Engineer: A loop phenylalanine stands out among the many acidic residues at this site on protoporphyrinogen oxidase from Bacillales.

The target is: MEKHFPIETIERCQKETEAVIQEETGDFLSRSVSYLKENTEEFLYIESPAFEAIRIDALVLEIDDVFQTYTALFGLGLQKKLREPMKSFLDANLQGDGIQYSMLFSGEDGVWDVNVTLNGMAGFDETLTLEQAVQLVVRFVADLVDAAKDGN

The starting minibinder, our first reference, is: TRRRKRRIKRRIIRRFLRRIYKFFKKMFKEYIRNNPRGFFGFDDQVEIRLIRILYRKVLDIFMDNPDPDPDLDSVLEKLMRIFQEIFEKLFGEQ

Analyst: Every structure here, and every verdict on binding, is computed rather than measured.

Engineer: Binder Arg56, in helix 2, pairs with target Asp91 and touches Tyr101; binder Asp64 pairs with target Arg83. Is the R56S/D64Y mutant a poorer binder?

Analyst: Yes, far poorer in prediction, with no reliable pose. Losing two salt bridges may explain it.

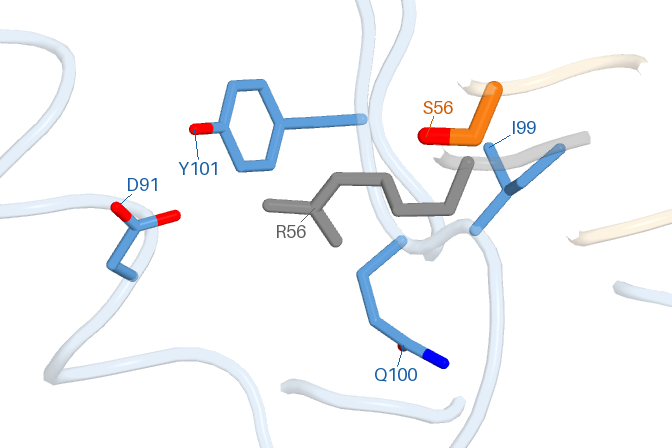
R56S near target Asp91 and Tyr101, with the old side chain gray, the new one orange and target residues blue. Dashes in these pictures mark polar contacts in a single prediction; only those that persist from model to model count as bonds in the text.

Engineer: In helix 1, Arg4 pairs with target Glu11, and Arg10 with target Asp57 and Asp113. Does R4L/R10L make the binder stick better?

Analyst: No, predicted binding is much worse, and the placement uncertain. Leucines probably leave those carboxylates without partners.

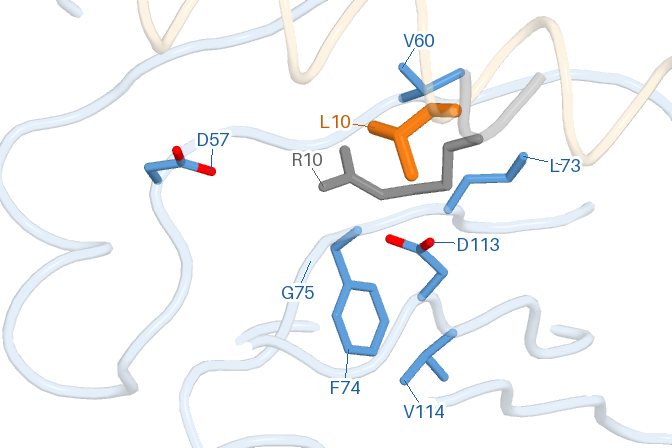
R10L near target Asp57, Phe74 and Asp113.

Engineer: Binder Arg7 pairs with target Glu18 and rests on Phe43, Tyr45 and Val60. Binder Met63 lies against target Tyr101 through Met103. Should R7W/M63W worry me?

Analyst: Yes, binding is predicted to worsen sharply. No convincing complex emerges; either tryptophan may be too bulky.

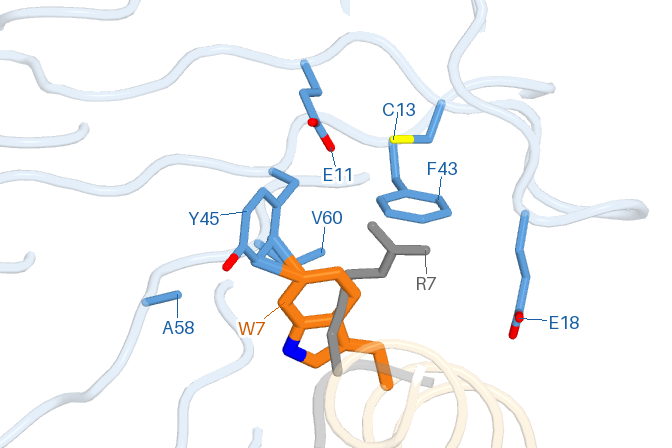
R7W near target Glu18, Phe43 and Tyr45.

Engineer: Binder Arg11 bridges target Glu18 and Glu62 beside Phe43, and binder Tyr21 touches target Val66 and Phe67. Predict how R11F/Y21R affects complex formation.

Analyst: It is predicted to be strongly favored, making this the reference. The pose shifts. Phe11 sits against target Cys13, Glu18, Phe43 and Tyr45, while Arg21 keeps the loop contacts and pairs with target Asp64. Binder Arg14 gains a bridge to Glu18 as Arg7 loses one. An aromatic on aromatics and a new charge pair both plausibly contribute.

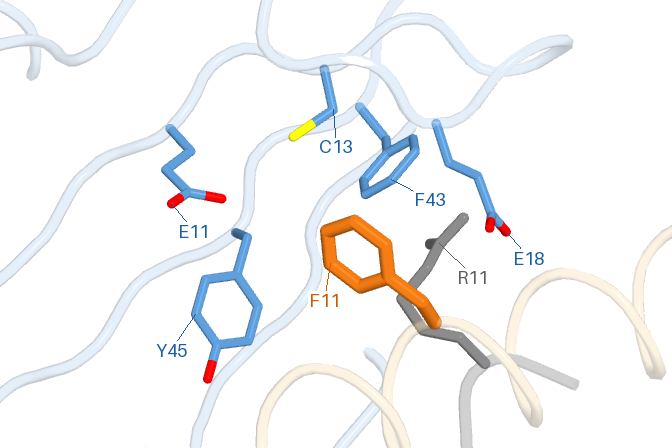
R11F near target Cys13, Phe43 and Tyr45, with the old binder laid onto the new pose.

Engineer: Binder Arg6 pairs with target Glu47. Binder Arg14 bridges target Glu18 and Glu62 across Phe43, Val60 and Leu73. Does R6Y/R14Y hurt or help?

Analyst: It hurts predicted binding badly. Tyr6 touches target Asp57 and Tyr14 hydrogen-bonds to Glu62, but neutral rings seem poor substitutes for the salt bridges.

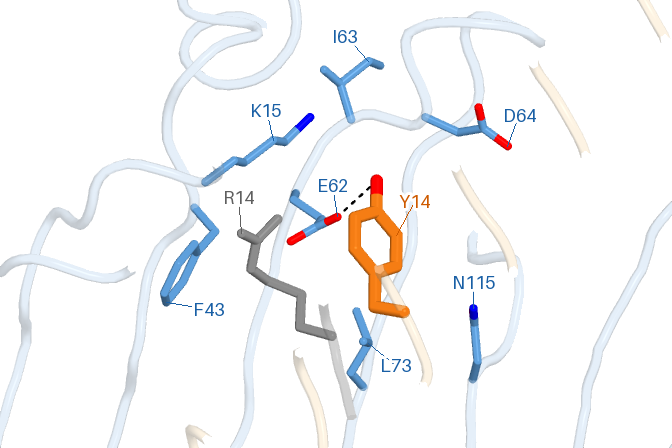
R14Y near target Phe43, Glu62 and Leu73.

Engineer: Binder Arg3 pairs with target Glu8 and Glu47, and binder Arg15 with target Glu18. Tell me what R3S/R15V does to affinity.

Analyst: It lowers predicted affinity. Ser3 only grazes the target, Val15 makes no lasting contact, and Phe11 leaves target Phe43 and Tyr45. The lost charge pairs may have kept helix 1 aligned.

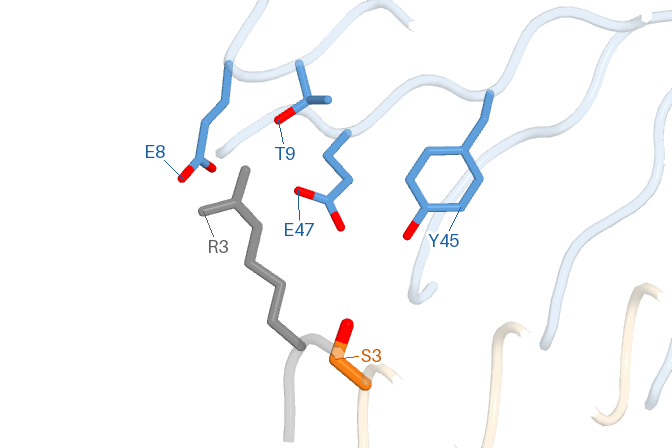
R3S near target Glu8 and Glu47.

Engineer: Besides Arg15's bridge to target Glu18, binder Arg49 has one to target Asp97. Is R15Q/R49M a poorer binder than the reference?

Analyst: Yes, far poorer, by prediction. Gln15 bonds to target Glu16's backbone and Met49 still touches Asp97, but both bridges vanish. Phe11 again leaves its aromatic partners, suggesting that Arg15, replaced in both mutants, helps position it.

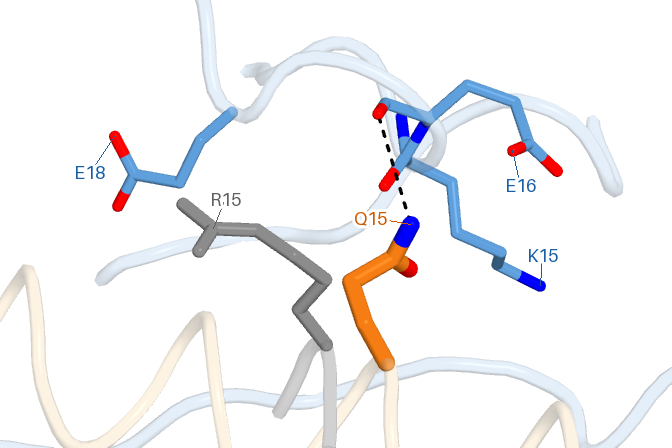
R15Q near target Glu16 and Glu18.

Engineer: Binder Phe16 brushes target Leu104, and Met63 touches target Tyr101 and Ser102. Does F16I/M63F improve binding?

Analyst: No, modelled binding worsens. Ile16 makes no stable contact, while Phe63 adds target Arg83, Met103 and Leu104. The contacts don't explain the decline.

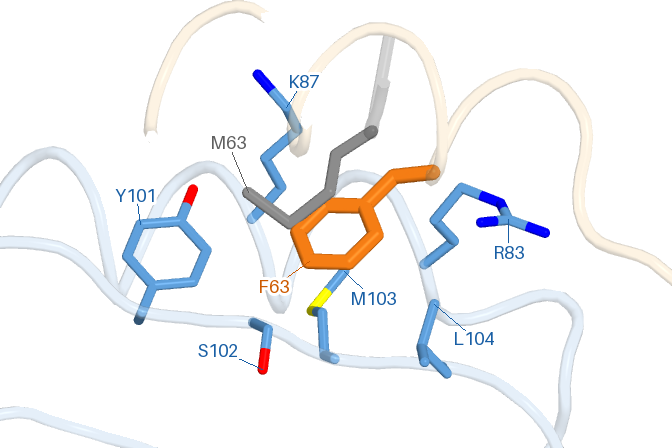
M63F near target Arg83, Tyr101 and Leu104.

Engineer: R14H/M63Y replaces the binder arginine bridging target Glu18 and Glu62, and the methionine on target Tyr101. Should I fear for binding?

Analyst: Yes, a steep decline is predicted, without a trustworthy pose. Histidine is shorter and mostly neutral, so probably cannot hold both glutamates, though Tyr63 may also contribute.

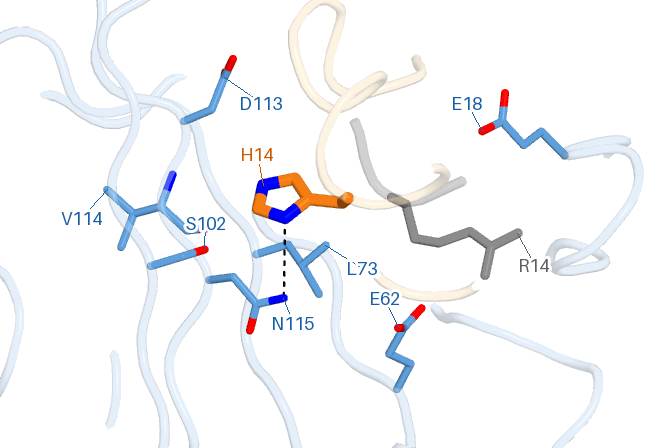
R14H near target Glu18, Glu62 and Leu73.

Engineer: Binder Lys22 touches target Val66. Binder Arg52 lies along target Phe67, Thr69 and Gly98, bonding to Asp97's backbone. What is the prediction for K22N/R52I?

Analyst: Complex formation is strongly disfavored, and no dependable pose appears. Branched isoleucine may fit poorly there, or Lys22 may matter.

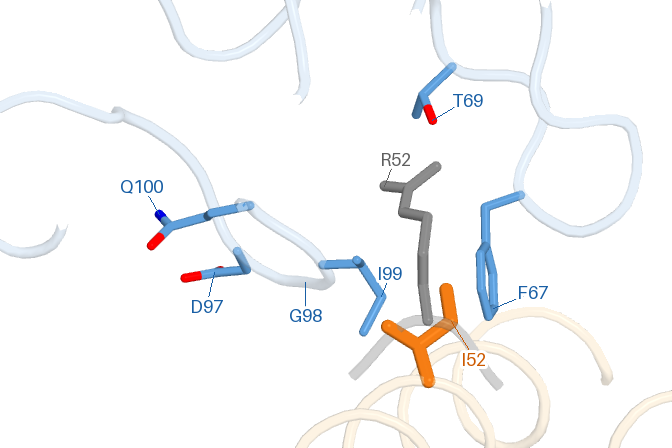
R52I near target Phe67, Thr69 and Asp97.

Engineer: R52Q/P70M changes that same arginine, plus a binder loop proline that grazes target Phe105. Does it hurt or help?

Analyst: Neither, in prediction, so the reference stays. Gln52 still touches target Phe67 and Gly98, and Met70 has no persistent contact. Position 52 apparently can do without its charge.

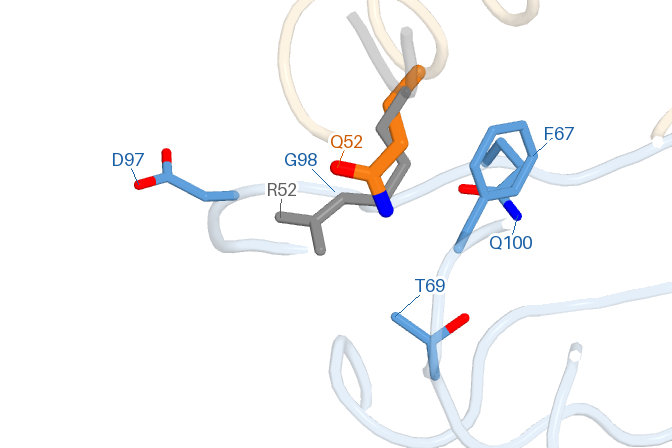
R52Q near target Phe67 and Gly98.

Engineer: Binder Arg14 holds its two target glutamates, and Arg56 pairs with target Asp91. What does R14K/R56N do to affinity?

Analyst: It lowers computed affinity. Lys14 keeps target Glu62 but loses Glu18 and the bond to Lys15's backbone. Asn56 bonds to the target backbone at Gly98 and Ile99 but loses Asp91. Arginine's reach and broad charged tip may matter at either position.

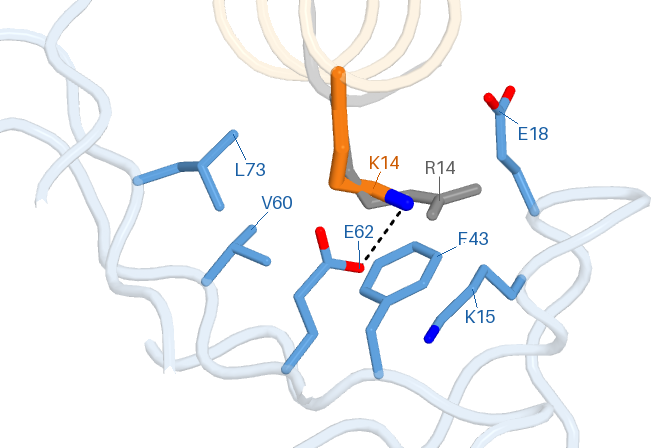
R14K near target Lys15, Glu18 and Glu62.

Engineer: Binder Phe11 rests on target Phe43 and Tyr45, while binder Ile53 skims target Gly98. Is F11P/I53V a poorer binder?

Analyst: Yes, it is expected to be far poorer, with no credible pose. Proline removes the aromatic ring and probably disrupts helix 1.

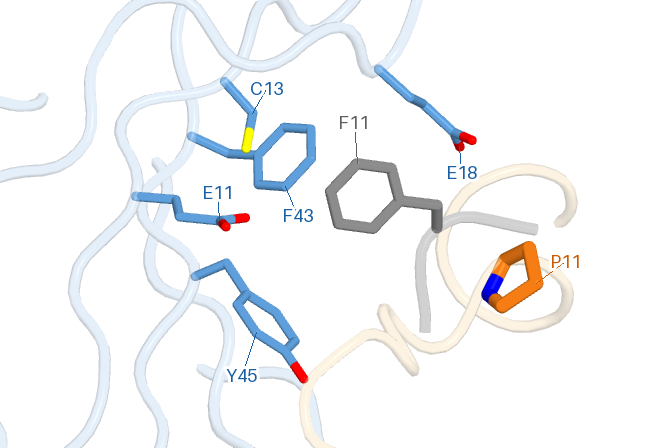
F11P near target Cys13, Phe43 and Tyr45.

Engineer: In helix 2, Ile51 touches target Phe67, and Leu59 target Gln100. Does I51M/L59V make the binder stick better?

Analyst: Yes, predicted binding improves, and this becomes the reference. Met51 reaches both target Val66 and Phe67, while Val59 only brushes Gln100 and Tyr101. Binder Phe24 and Ile48 gain contacts with target Phe67 and Gln68, respectively. Fuller hydrophobic coverage of that loop may explain it, though neither swap is isolated.

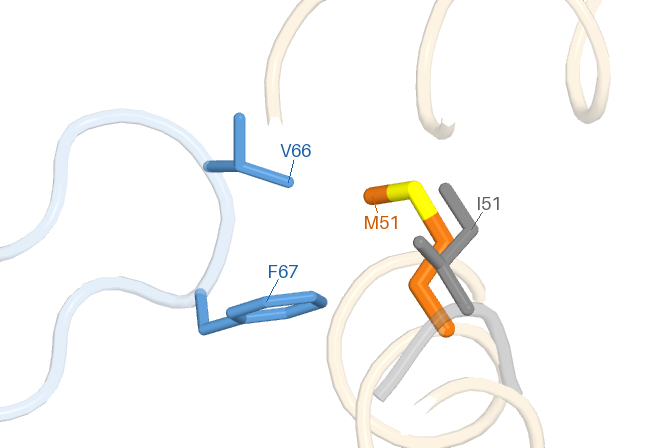
I51M near target Val66 and Phe67.

Engineer: Binder Arg10 bridges target Asp57 and Asp113, and binder Asp64 now pairs with target Lys87. Could R10W/D64W wreck binding?

Analyst: Yes, binding is predicted to suffer greatly. Trp10 hydrogen-bonds to target Asp57 and covers Leu73 and Phe74, while Trp64 finds no steady partner. Packing apparently cannot replace the lost salt bridges.

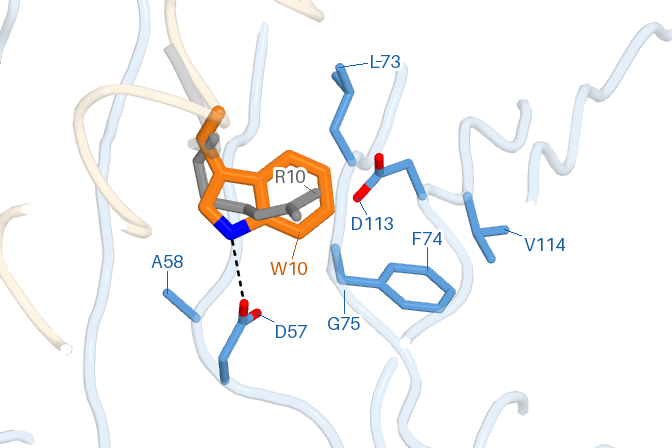
R10W near target Asp57, Phe74 and Asp113.

Engineer: Which design is best overall?

Analyst: The one carrying R11F/Y21R/I51M/L59V, predicted to bind far better than the start, with a confidently modelled interface.

Its sequence is: TRRRKRRIKRFIIRRFLRRIRKFFKKMFKEYIRNNPRGFFGFDDQVEIRLMRILYRKVVDIFMDNPDPDPDLDSVLEKLMRIFQEIFEKLFGEQ

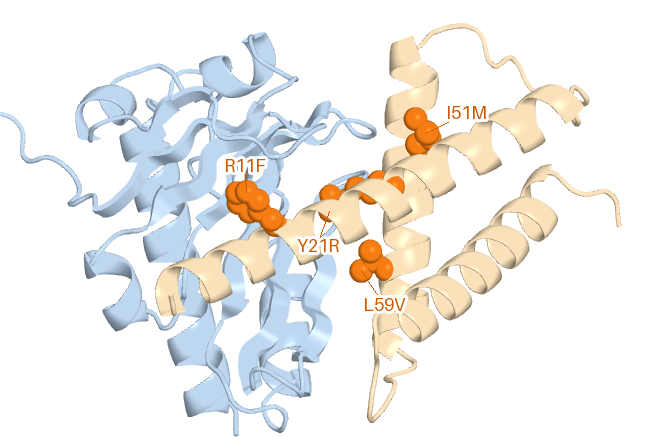
The final complex, with the target pale blue, the binder pale orange and side chains that differ from the start as orange spheres.

Engineer: What does this target want from a binder?

Analyst: With the caveat that swaps came in pairs, the predictions favor arginines facing its acids: binder Arg10 at target Asp57 and Asp113, Arg14 at Glu18 and Glu62, Arg15 at Glu18, Arg21 at Asp64, and Arg56 at Asp91. They also favor an aromatic at binder position 11 against target Phe43 and Tyr45, and a flexible hydrophobic side chain at 51 against target Val66 and Phe67. Binder position 52 tolerates glutamine. They disfavor neutralizing those bridging arginines, even lysine at 14, as well as aromatics at binder positions 63 or 64 and proline within helix 1.